# Fitting an antibody to a Marinomonas STAS domain

How does an antibody grip a surface that is oily in one place and crowded with charges right beside it? Our target, a STAS domain-containing protein from Marinomonas, offers helical leucines and a proline, neighboring acids, an arginine and a strand backbone. Every structure and binding change here is a model's prediction, and none is an experimental observation.

The target: MEKSMSEMCHWKAPTTLTIYEVSELPDVLSDIATRGDAWSMDLADLSEIDSCGCQLLMLIRHAATLSAKSLEFINVDTALRQQLSLFGADTIFESALPQAESPKQMTI

The starting antibody Fv: VH: EVQLVESGGGLVKPGGSLKLSCAASGFTFSDHMMSWVRQSPEKRLEWVAEVSRDGNNKYYPDTLTGRFTISRDNAKNTLYLEMTSLRSEDTAMYYCASTRGATNYWGQGTLVTVSA VL: DIVMTQSPSSLAVSVGEKVTMSCRSSQSLLNELFQIEILAWFQQKPGQSPKMLIYWASNRFSGVPDRFTGSGSGTDFTLTISSVQAEDLAVYYCKQRYGNITFGGGTKLEIK

This is the structural model for those sequences.
């Protein structure tokens, strides 16, 4: 009857997003590619992030773009936005039309 | 120590309903997507339901959509599966699990038997 | 849904022998951004819950002996036990999560 619906899917970031939290990310990217039409990525609990974590968020945005999914990061407080800007990751907040970008390599 | 403890299984007649619970401890429950996996008497494993960390997204295989409802209460560290319109083919051991990435959390299972 | 087919359904070997079992998916399990296969292998010993052996097709889960090796790509995957031990008596399942989770039918390993 009702199956997985074409609706808003939701991902919530853990409290830390650093090199040590990468193990689930391939699953998250596959979910974005294969589930739903729109994604809400909730950063409310995220309190610790490094440059690897910023690259992971940028990869999430890229995966949504490649899969023609809309994606929005929500609950981003001012302190976290400033941290993302320092790493050059504030581009994840831009609502660009889907278009090809070169895949970014994840640095470990 | 990570623990997942299922409860609520039992014997039920066809057409009946059950609500399974899974009590979680030893990890930050709200950081994990959770799933129910069942194992038939023939030992076949079947994913039954999955729920996002905050409970807002629920996923089911096409064959089970409409009869089962997964939910979670993060304040109580508890996962639920509400089953309705039960059939004999729903007889199985029901496991609470989280197996994304390198995560490997399983409970011991609760047995659901559906027979007249 | 992605169909996972395992073979053989059962086999019996002696301690010390090499065992190879197969898992095939109805479509590619490759995550193109990470270049990894979203496939895991599980071991279920009698009376126990399944336990992860391998994730991402070839990565051993913590504490898994190095006699267990996962390999393969795309749609064809293999679990190899290089020298079977008595405690390896179990049913072995592959699982994919590229899409909604599906499992193979299992391969039952018996020790002669």
């Amino acid at each position: 009857m009702e199956k997985s619906m074409s609706e808003m899917c939701h991902w919530k970031a853990p409290t830390t997003l650093t090199i040590y939290e990468v193990s689930e990310l391939p699953d998250v990217l596959s979910d974005i590619a294969t589930r739903g039409d729109a994604w809400s990525m909730d950063l409310a609990d995220l309190s610790e992030i490094d440059s690897c974590g910023c690259q992971l968020l940028m990869l999430i945005r890229h995966a949504a773009t490649l899969s023609a999914k809309s994606l929005e990061f929500i609950n981003v407080d001012t302190a976290l936005r400033q941290q993302l800007s320092l790493f050059g990751a504030d581009t994840i907040f831009e609502s660009a039309l889907p278009q090809a970008e070169s895949p970014k390599q994840m640095t470990i | 120590e990570v623990q997942l403890v299922e409860s609520g299984g039992g014997l039920v007649k066809p057409g009946g309903s059950l609500k399974l619970s899974c009590a979680a401890s030893g990890f930050t429950f709200s950081d994990h997507m959770m799933s129910w996996v069942r194992q038939s008497p023939e030992k076949r494993l079947e994913w039954v339901a999955e729920v996002s960390r905050d409970g807002n997204n629920k996923y089911y295989p096409d064959t089970l959509t409409g009869r089962f409802t997964i939910s979670r209460d993060n304040a109580k560290n508890t996962l639920y599966l509400e089953m309705t319109s039960l059939r004999s083919e729903d007889t199985a051991m029901y496991y609470c699990a989280s197996t994304r990435g390198a995560t490997n959390y399983w409970g011991q299972g609760t047995l659901v038997t559906v027979s007249a | 849904d992605i169909v996972m087919t395992q073979s053989p359904s059962s086999l019996a070997v002696s301690v010390g022998e090499k065992v190879t079992m197969s898992c095939r998916s109805s479509q590619s399990l490759l995550n193109e951004l990470f270049q990894i296969e979203i496939l895991a292998w599980f071991q279920q010993k009698p009376g126990q819950s399944p336990k992860m052996l391998i994730y991402w097709a070839s990565n051993r889960f913590s504490g898994v002996p190095d006699r267990f090796t996962g390999s393969g790509s795309g749609t064809d995957f293999t679990l190899t036990i290089s020298s079977v031990q008595a405690e390896d008596l179990a049913v072995y399942y592959c699982k994919q999560r590229y899409g909604n989770i599906t499992f193979g039918g299992g391969t039952k390993l018996e020790i002669k």

Numbering runs sequentially along each chain. Initially, light-chain CDR-L1 covers the hydrophobic patch around target P26, heavy-chain CDR-H3 faces target E24, D27 and D31, and CDR-H2 follows the strand around target H10. Each design mutates the running best.

## 1. The strand and the hydrophobic patch

We begin with heavy-chain R53L + light-chain L33T + F34W. The arginine contacts target W11 and K12 and salt-bridges E24; the leucine and phenylalanine cover the patch around target L29.

This design is predicted to impair binding severely, and no reliable pose emerges. Lost polar contacts, a less oily threonine or an oversized tryptophan could each contribute.

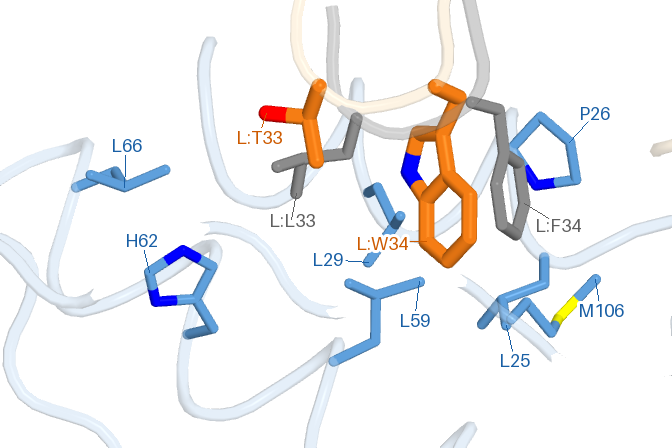
Light-chain F34W + L33T overlaid on the earlier pose near target L25, P26, L29 and L59, with old side chains gray, new ones orange and target residues blue. Dashes in these pictures mark polar contacts in a single prediction; the text follows the consensus of the predictions, so the two can differ.

## 2. Three hydrogen bonds

Next comes heavy-chain N57S + G101D + light-chain N100K. The original residues hydrogen-bond, respectively, to the target's M8 and H10 backbone, to D27 and to R35.

The design scores far below the running best, without a dependable pose. Repulsion is plausible: the aspartate would sit near target acids, and the lysine near an arginine.

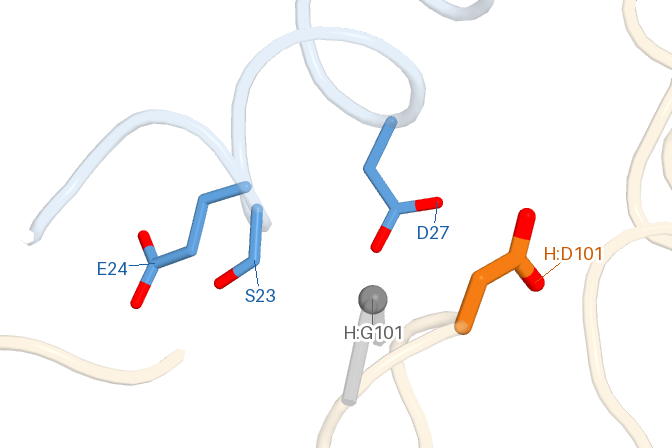
Heavy-chain G101D beside target S23, E24 and D27.

## 3. Two hydroxyls in CDR-H2

In heavy-chain S52G + Y59F, the outgoing serine grazes target H10, and the tyrosine rests against target R35.

Predicted binding is essentially unchanged. Glycine makes no lasting contact, while phenylalanine keeps R35 and adds target C9. Neither hydroxyl seems necessary.

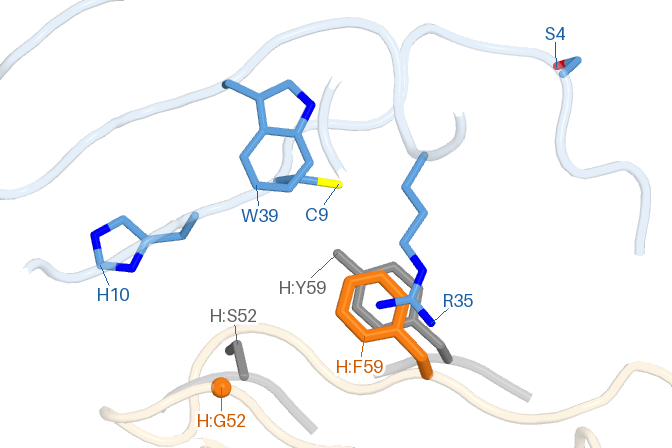
Heavy-chain Y59F + S52G with target C9, H10 and R35.

## 4. CDR-H2 and both third loops

Now consider heavy-chain R53L + G101T + light-chain G99Y. The arginine pairs with target E24, the heavy-chain glycine's backbone bonds to target D27, and the light-chain glycine has no stable contact.

Binding is predicted to be greatly impaired, with the pose unresolved. Replacing glycines may crowd or strain the loops, although R53L, shared with design 1, is also suspect.

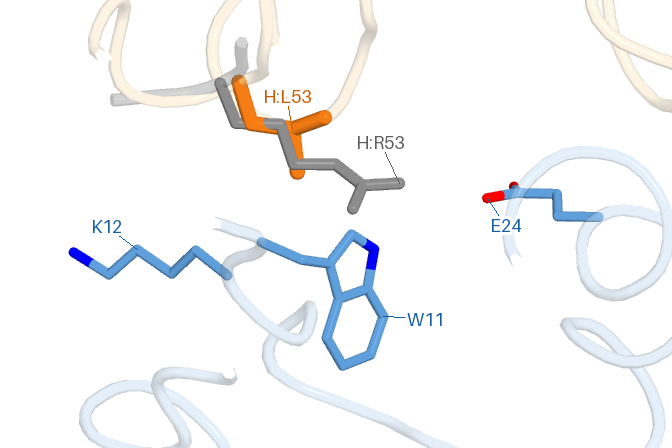
Heavy-chain R53L near target W11, K12 and E24.

## 5. CDR-H1 and CDR-H2

Heavy-chain M33Q + R53E replaces a methionine that brushes target D31 and R35, and that same arginine between target W11, K12 and E24.

The pair is predicted to improve binding and becomes the running best. Both new side chains touch the target only lightly. Target E24 loses its salt bridges to heavy-chain R53 and R100 but gains a hydrogen bond from heavy-chain T103. Glutamate may suit nearby target K12, though the contacts do not clearly explain the gain.

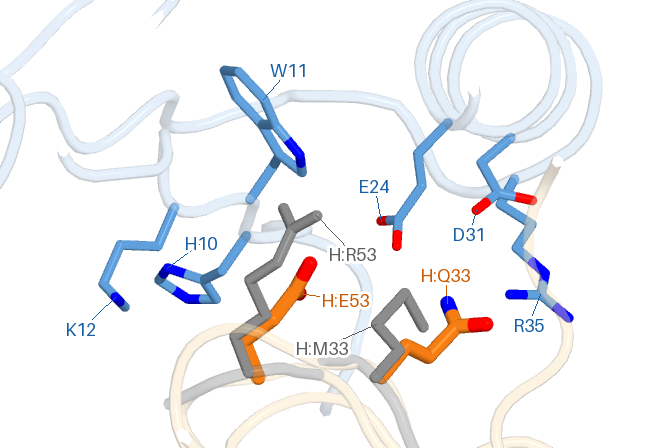
Heavy-chain R53E + M33Q with target W11, K12, E24, D31 and R35.

## 6. CDR-L1 and CDR-L3

We turn to light-chain L30Y + F34Y + R97K. The leucine has no persistent contact, the phenylalanine lies in the hydrophobic patch, and the arginine meets target D27 and salt-bridges target D31.

This design scores above the running best and replaces it. Light-chain Y30 stays clear of the target, and K97 keeps the arginine's contacts. Light-chain Y34 adds target L56 and a hydrogen bond to the V22 backbone. Fuller coverage of the patch may help, but no mutation is isolated.

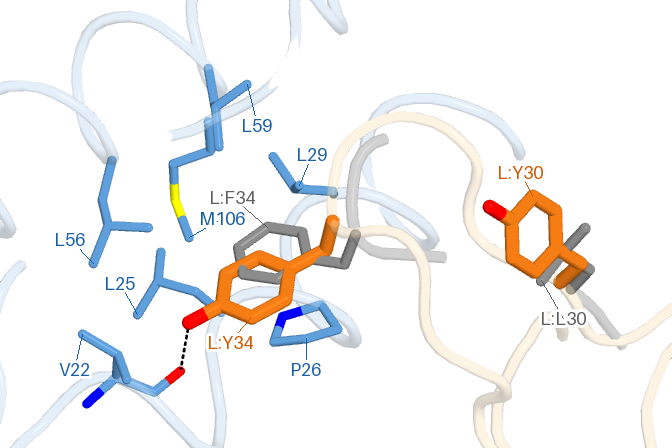
Light-chain F34Y + L30Y with target V22, L25, P26, L29, L56 and L59.

## 7. CDR-H2 and CDR-H3

Take heavy-chain D54V + Y59N + A102G. The aspartate lies against target H10, the tyrosine against R35, and the alanine's backbone bonds to S23.

A large impairment of binding is predicted, and the pose becomes uncertain. Asparagine lacks the ring that tyrosine and phenylalanine both lay against target R35, and glycine may loosen CDR-H3.

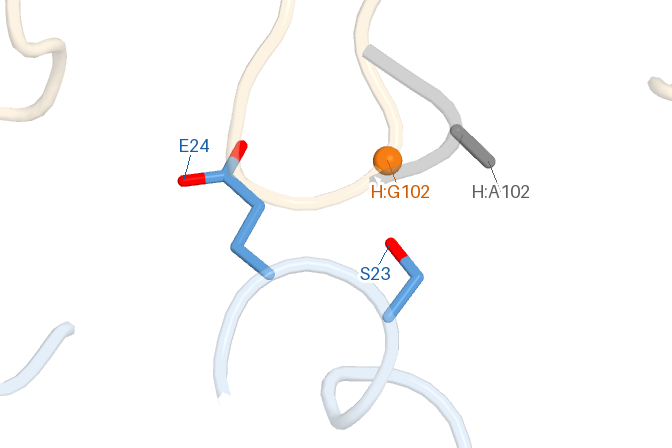
Heavy-chain A102G overlaid on the earlier pose near target S23 and E24.

## 8. Three conservative mutations

Here we have heavy-chain N56S + light-chain Y34F + I38L. The asparagine touches target H10, the tyrosine fills the patch and bonds to target V22, and the isoleucine touches P26.

The design scores level with the running best, which stays. Serine only skims H10, leucine keeps P26, and phenylalanine loses V22 but retains the rest of the patch. The ring apparently matters more than its hydroxyl.

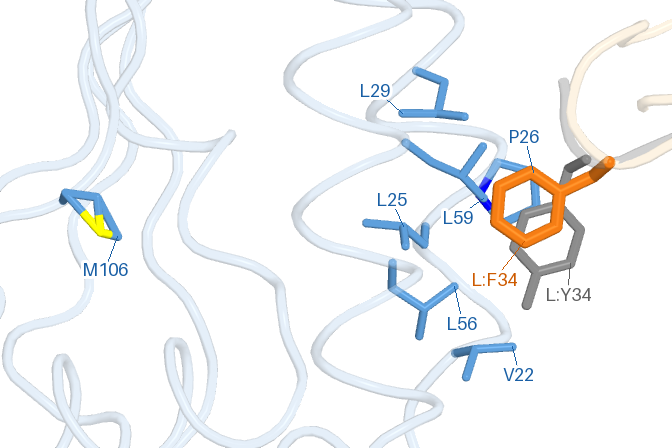
Light-chain Y34F among target V22, L25, P26, L29, L56 and L59.

## 9. Within CDR-L1

Light-chain Q35D + I38L changes a glutamine in glancing contact with target Q105 and the isoleucine on target P26.

Predicted binding hardly moves. Aspartate finds no partner, and leucine again meets P26, suggesting that either aliphatic shape fits.

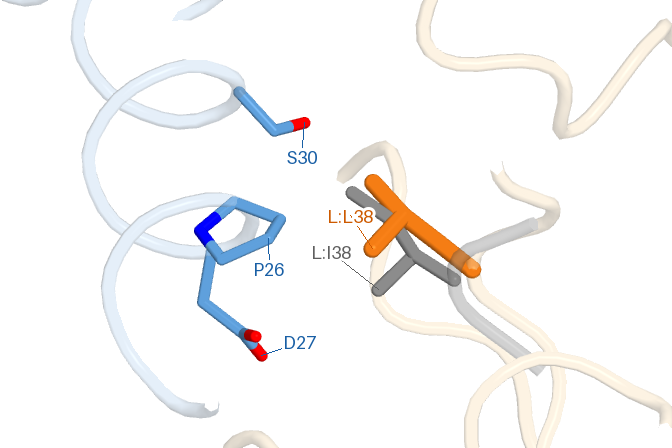
Light-chain I38L near target P26, D27 and S30.

## 10. Within CDR-H3

Before heavy-chain R100K + T103I, the arginine lies along target E24 and D27 and salt-bridges target D31, while the threonine hydrogen-bonds to E24.

The result scores well below the running best. Lysine still touches E24 and D27 but loses the salt bridge, isoleucine disengages, and heavy-chain A102 loses its bond to target S23. Positive charge alone may not replace arginine's longer reach and broad hydrogen-bonding head.

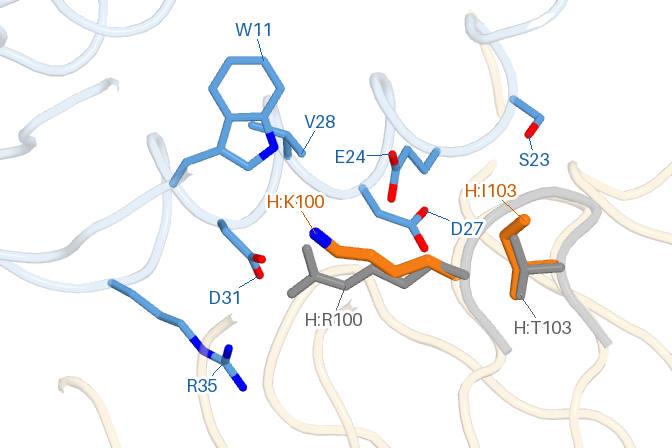
Heavy-chain R100K + T103I with target S23, E24, D27 and D31.

## 11. Three hydrophobic side chains

Heavy-chain D54V + T103V + light-chain I36F alters residues that contact target H10, E24 and P26, respectively.

No appreciable change in binding is predicted. Heavy-chain V54 touches H10 and K12, V103 packs against E24 without a hydrogen bond, and light-chain F36 keeps P26. This tolerance suggests that D54V alone does not explain design 7, nor the lost threonine bond design 10.

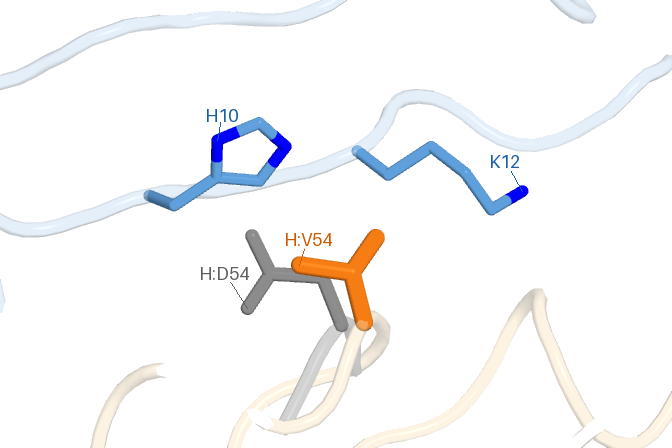
Heavy-chain D54V beside target H10 and K12.

## 12. All three light-chain loops

With light-chain Q35L + W56E + N100D, we replace the glutamine near target Q105, a tryptophan that covers target S23 and P26 and bonds to the S23 backbone, and the asparagine bonded to R35.

This scores about even with the running best. Leucine makes no steady contact, glutamate sits unfavorably near target D27, and aspartate salt-bridges R35. That pairing may offset the lost ring.

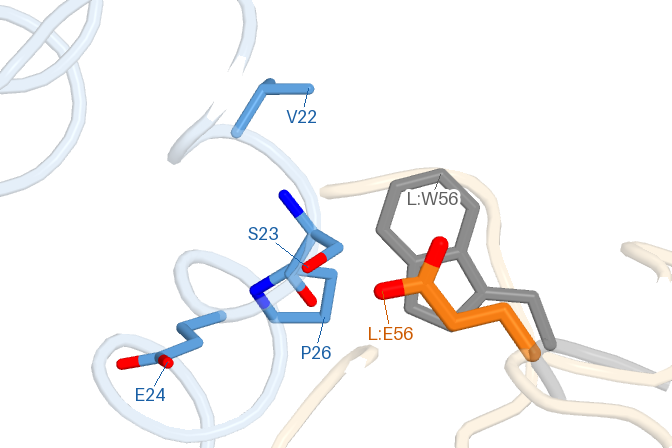
Light-chain W56E near target S23, E24 and P26.

## 13. Both second loops and CDR-L1

Next is heavy-chain E50S + light-chain Q35H + W56Q. The glutamate salt-bridges target R35, close to target D31; the glutamine grazes Q105; the tryptophan covers S23 and P26.

These mutations are predicted to impair binding sharply, leaving no trustworthy pose. Since both light-chain positions have tolerated other replacements, the lost salt bridge is the leading suspect.

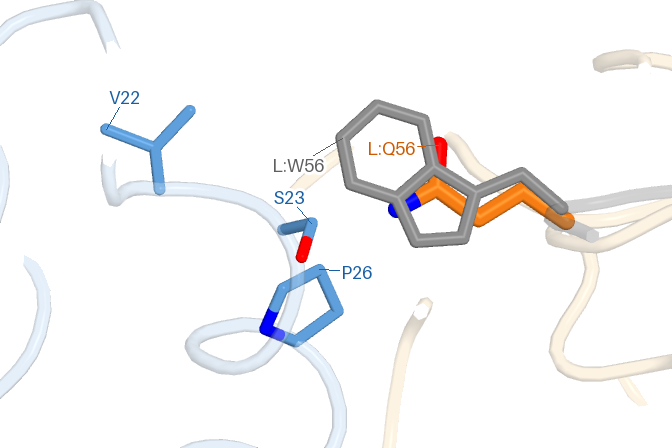
Light-chain W56Q overlaid on the earlier pose near target V22, S23 and P26.

## 14. CDR-H3 and CDR-L1

In heavy-chain T103H + light-chain E32L + I38L, the original threonine bonds to target E24, the glutamate has no regular partner, and the isoleucine touches target P26.

The design falls far below the running best in score. Yet histidine keeps the E24 bond, light-chain L32 stays clear, and L38 keeps P26. Heavy-chain D31 loses a salt bridge to target K12, but the contacts leave so large a drop mostly unexplained.

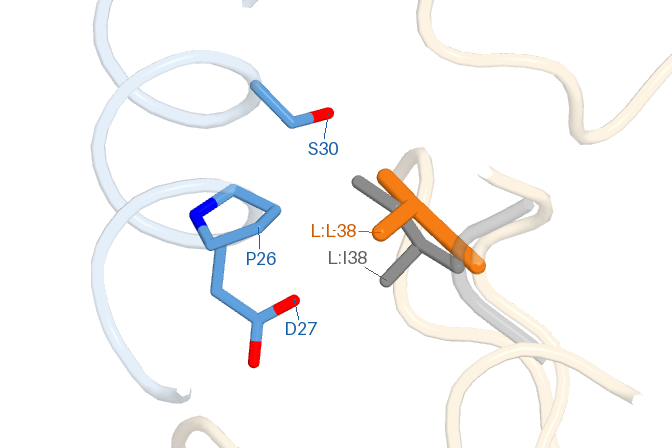
Light-chain I38L with target P26, D27 and S30.

## 15. CDR-L2 and CDR-L3

Light-chain W56D + K97V removes the tryptophan over target S23 and P26, and the lysine that touches target D27 and salt-bridges target D31.

Predicted binding is heavily impaired, and no convincing pose remains. Adding an acid while removing a base probably suits this acidic helix poorly. Design 12 tolerates an acid at light-chain 56, which casts more suspicion on K97V.

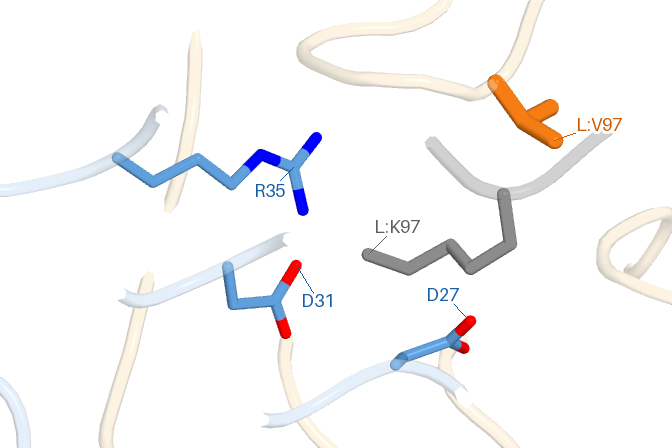
Light-chain K97V near target D27, D31 and R35.

## 16. CDR-H2, CDR-L1 and CDR-L3

Consider heavy-chain N56S + light-chain I38L + Y98H. The asparagine contacts target H10, the isoleucine P26, and the tyrosine just brushes S30 and T34.

The combination scores above the running best and takes its place. Serine skims H10, leucine keeps P26, and histidine settles against T34. The neighboring light-chain G99 backbone now hydrogen-bonds to target S30, T34 and R35. The smaller ring may let CDR-L3 approach more closely. The other two mutations bring no gain in design 8, though Y34F accompanies them there.

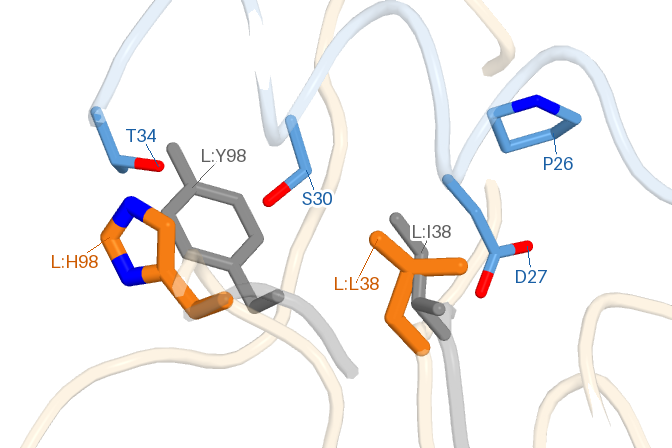
Light-chain I38L + Y98H with target P26, D27, S30 and T34.

## What this target wants

Design 16 is the overall best, carrying heavy-chain M33Q + R53E + N56S and light-chain L30Y + F34Y + I38L + R97K + Y98H. It scores far above the start, with moderate confidence in its predicted interface.

Its sequence: VH: EVQLVESGGGLVKPGGSLKLSCAASGFTFSDHQMSWVRQSPEKRLEWVAEVSEDGSNKYYPDTLTGRFTISRDNAKNTLYLEMTSLRSEDTAMYYCASTRGATNYWGQGTLVTVSA VL: DIVMTQSPSSLAVSVGEKVTMSCRSSQSLYNELYQIELLAWFQQKPGQSPKMLIYWASNRFSGVPDRFTGSGSGTDFTLTISSVQAEDLAVYYCKQKHGNITFGGGTKLEIK

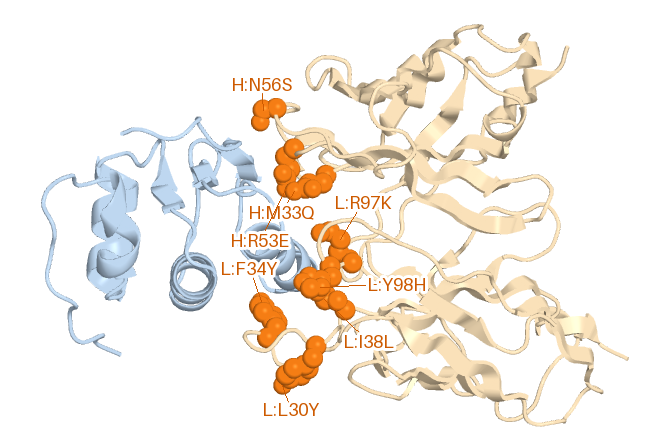
The final complex, target pale blue and binder pale orange, with side chains that differ from the start as orange spheres.

On the hydrophobic patch, the predictions favor tyrosine or phenylalanine at light-chain 34, supported by nonpolar residues at 33, 36 and 38. Against target D27 and D31, they favor heavy-chain R100 and a basic residue at light-chain 97. Target R35 appears to want heavy-chain E50, an aromatic ring at heavy-chain 59, and asparagine or aspartate at light-chain 100.

Along the strand, the favored design keeps heavy-chain N57 bonded to the target backbone, with heavy-chain D31 and E53 near target K12. Close backbone approaches use heavy-chain G101 and A102 and light-chain G99, with light-chain H98 alongside.

Because mutations come in groups, individual preferences remain inferences. Still, the predictions argue against enlarging those glycines, putting leucine at heavy-chain 53, adding positive charge beside target R35, or removing the salt-bridge partners of target D31 and R35.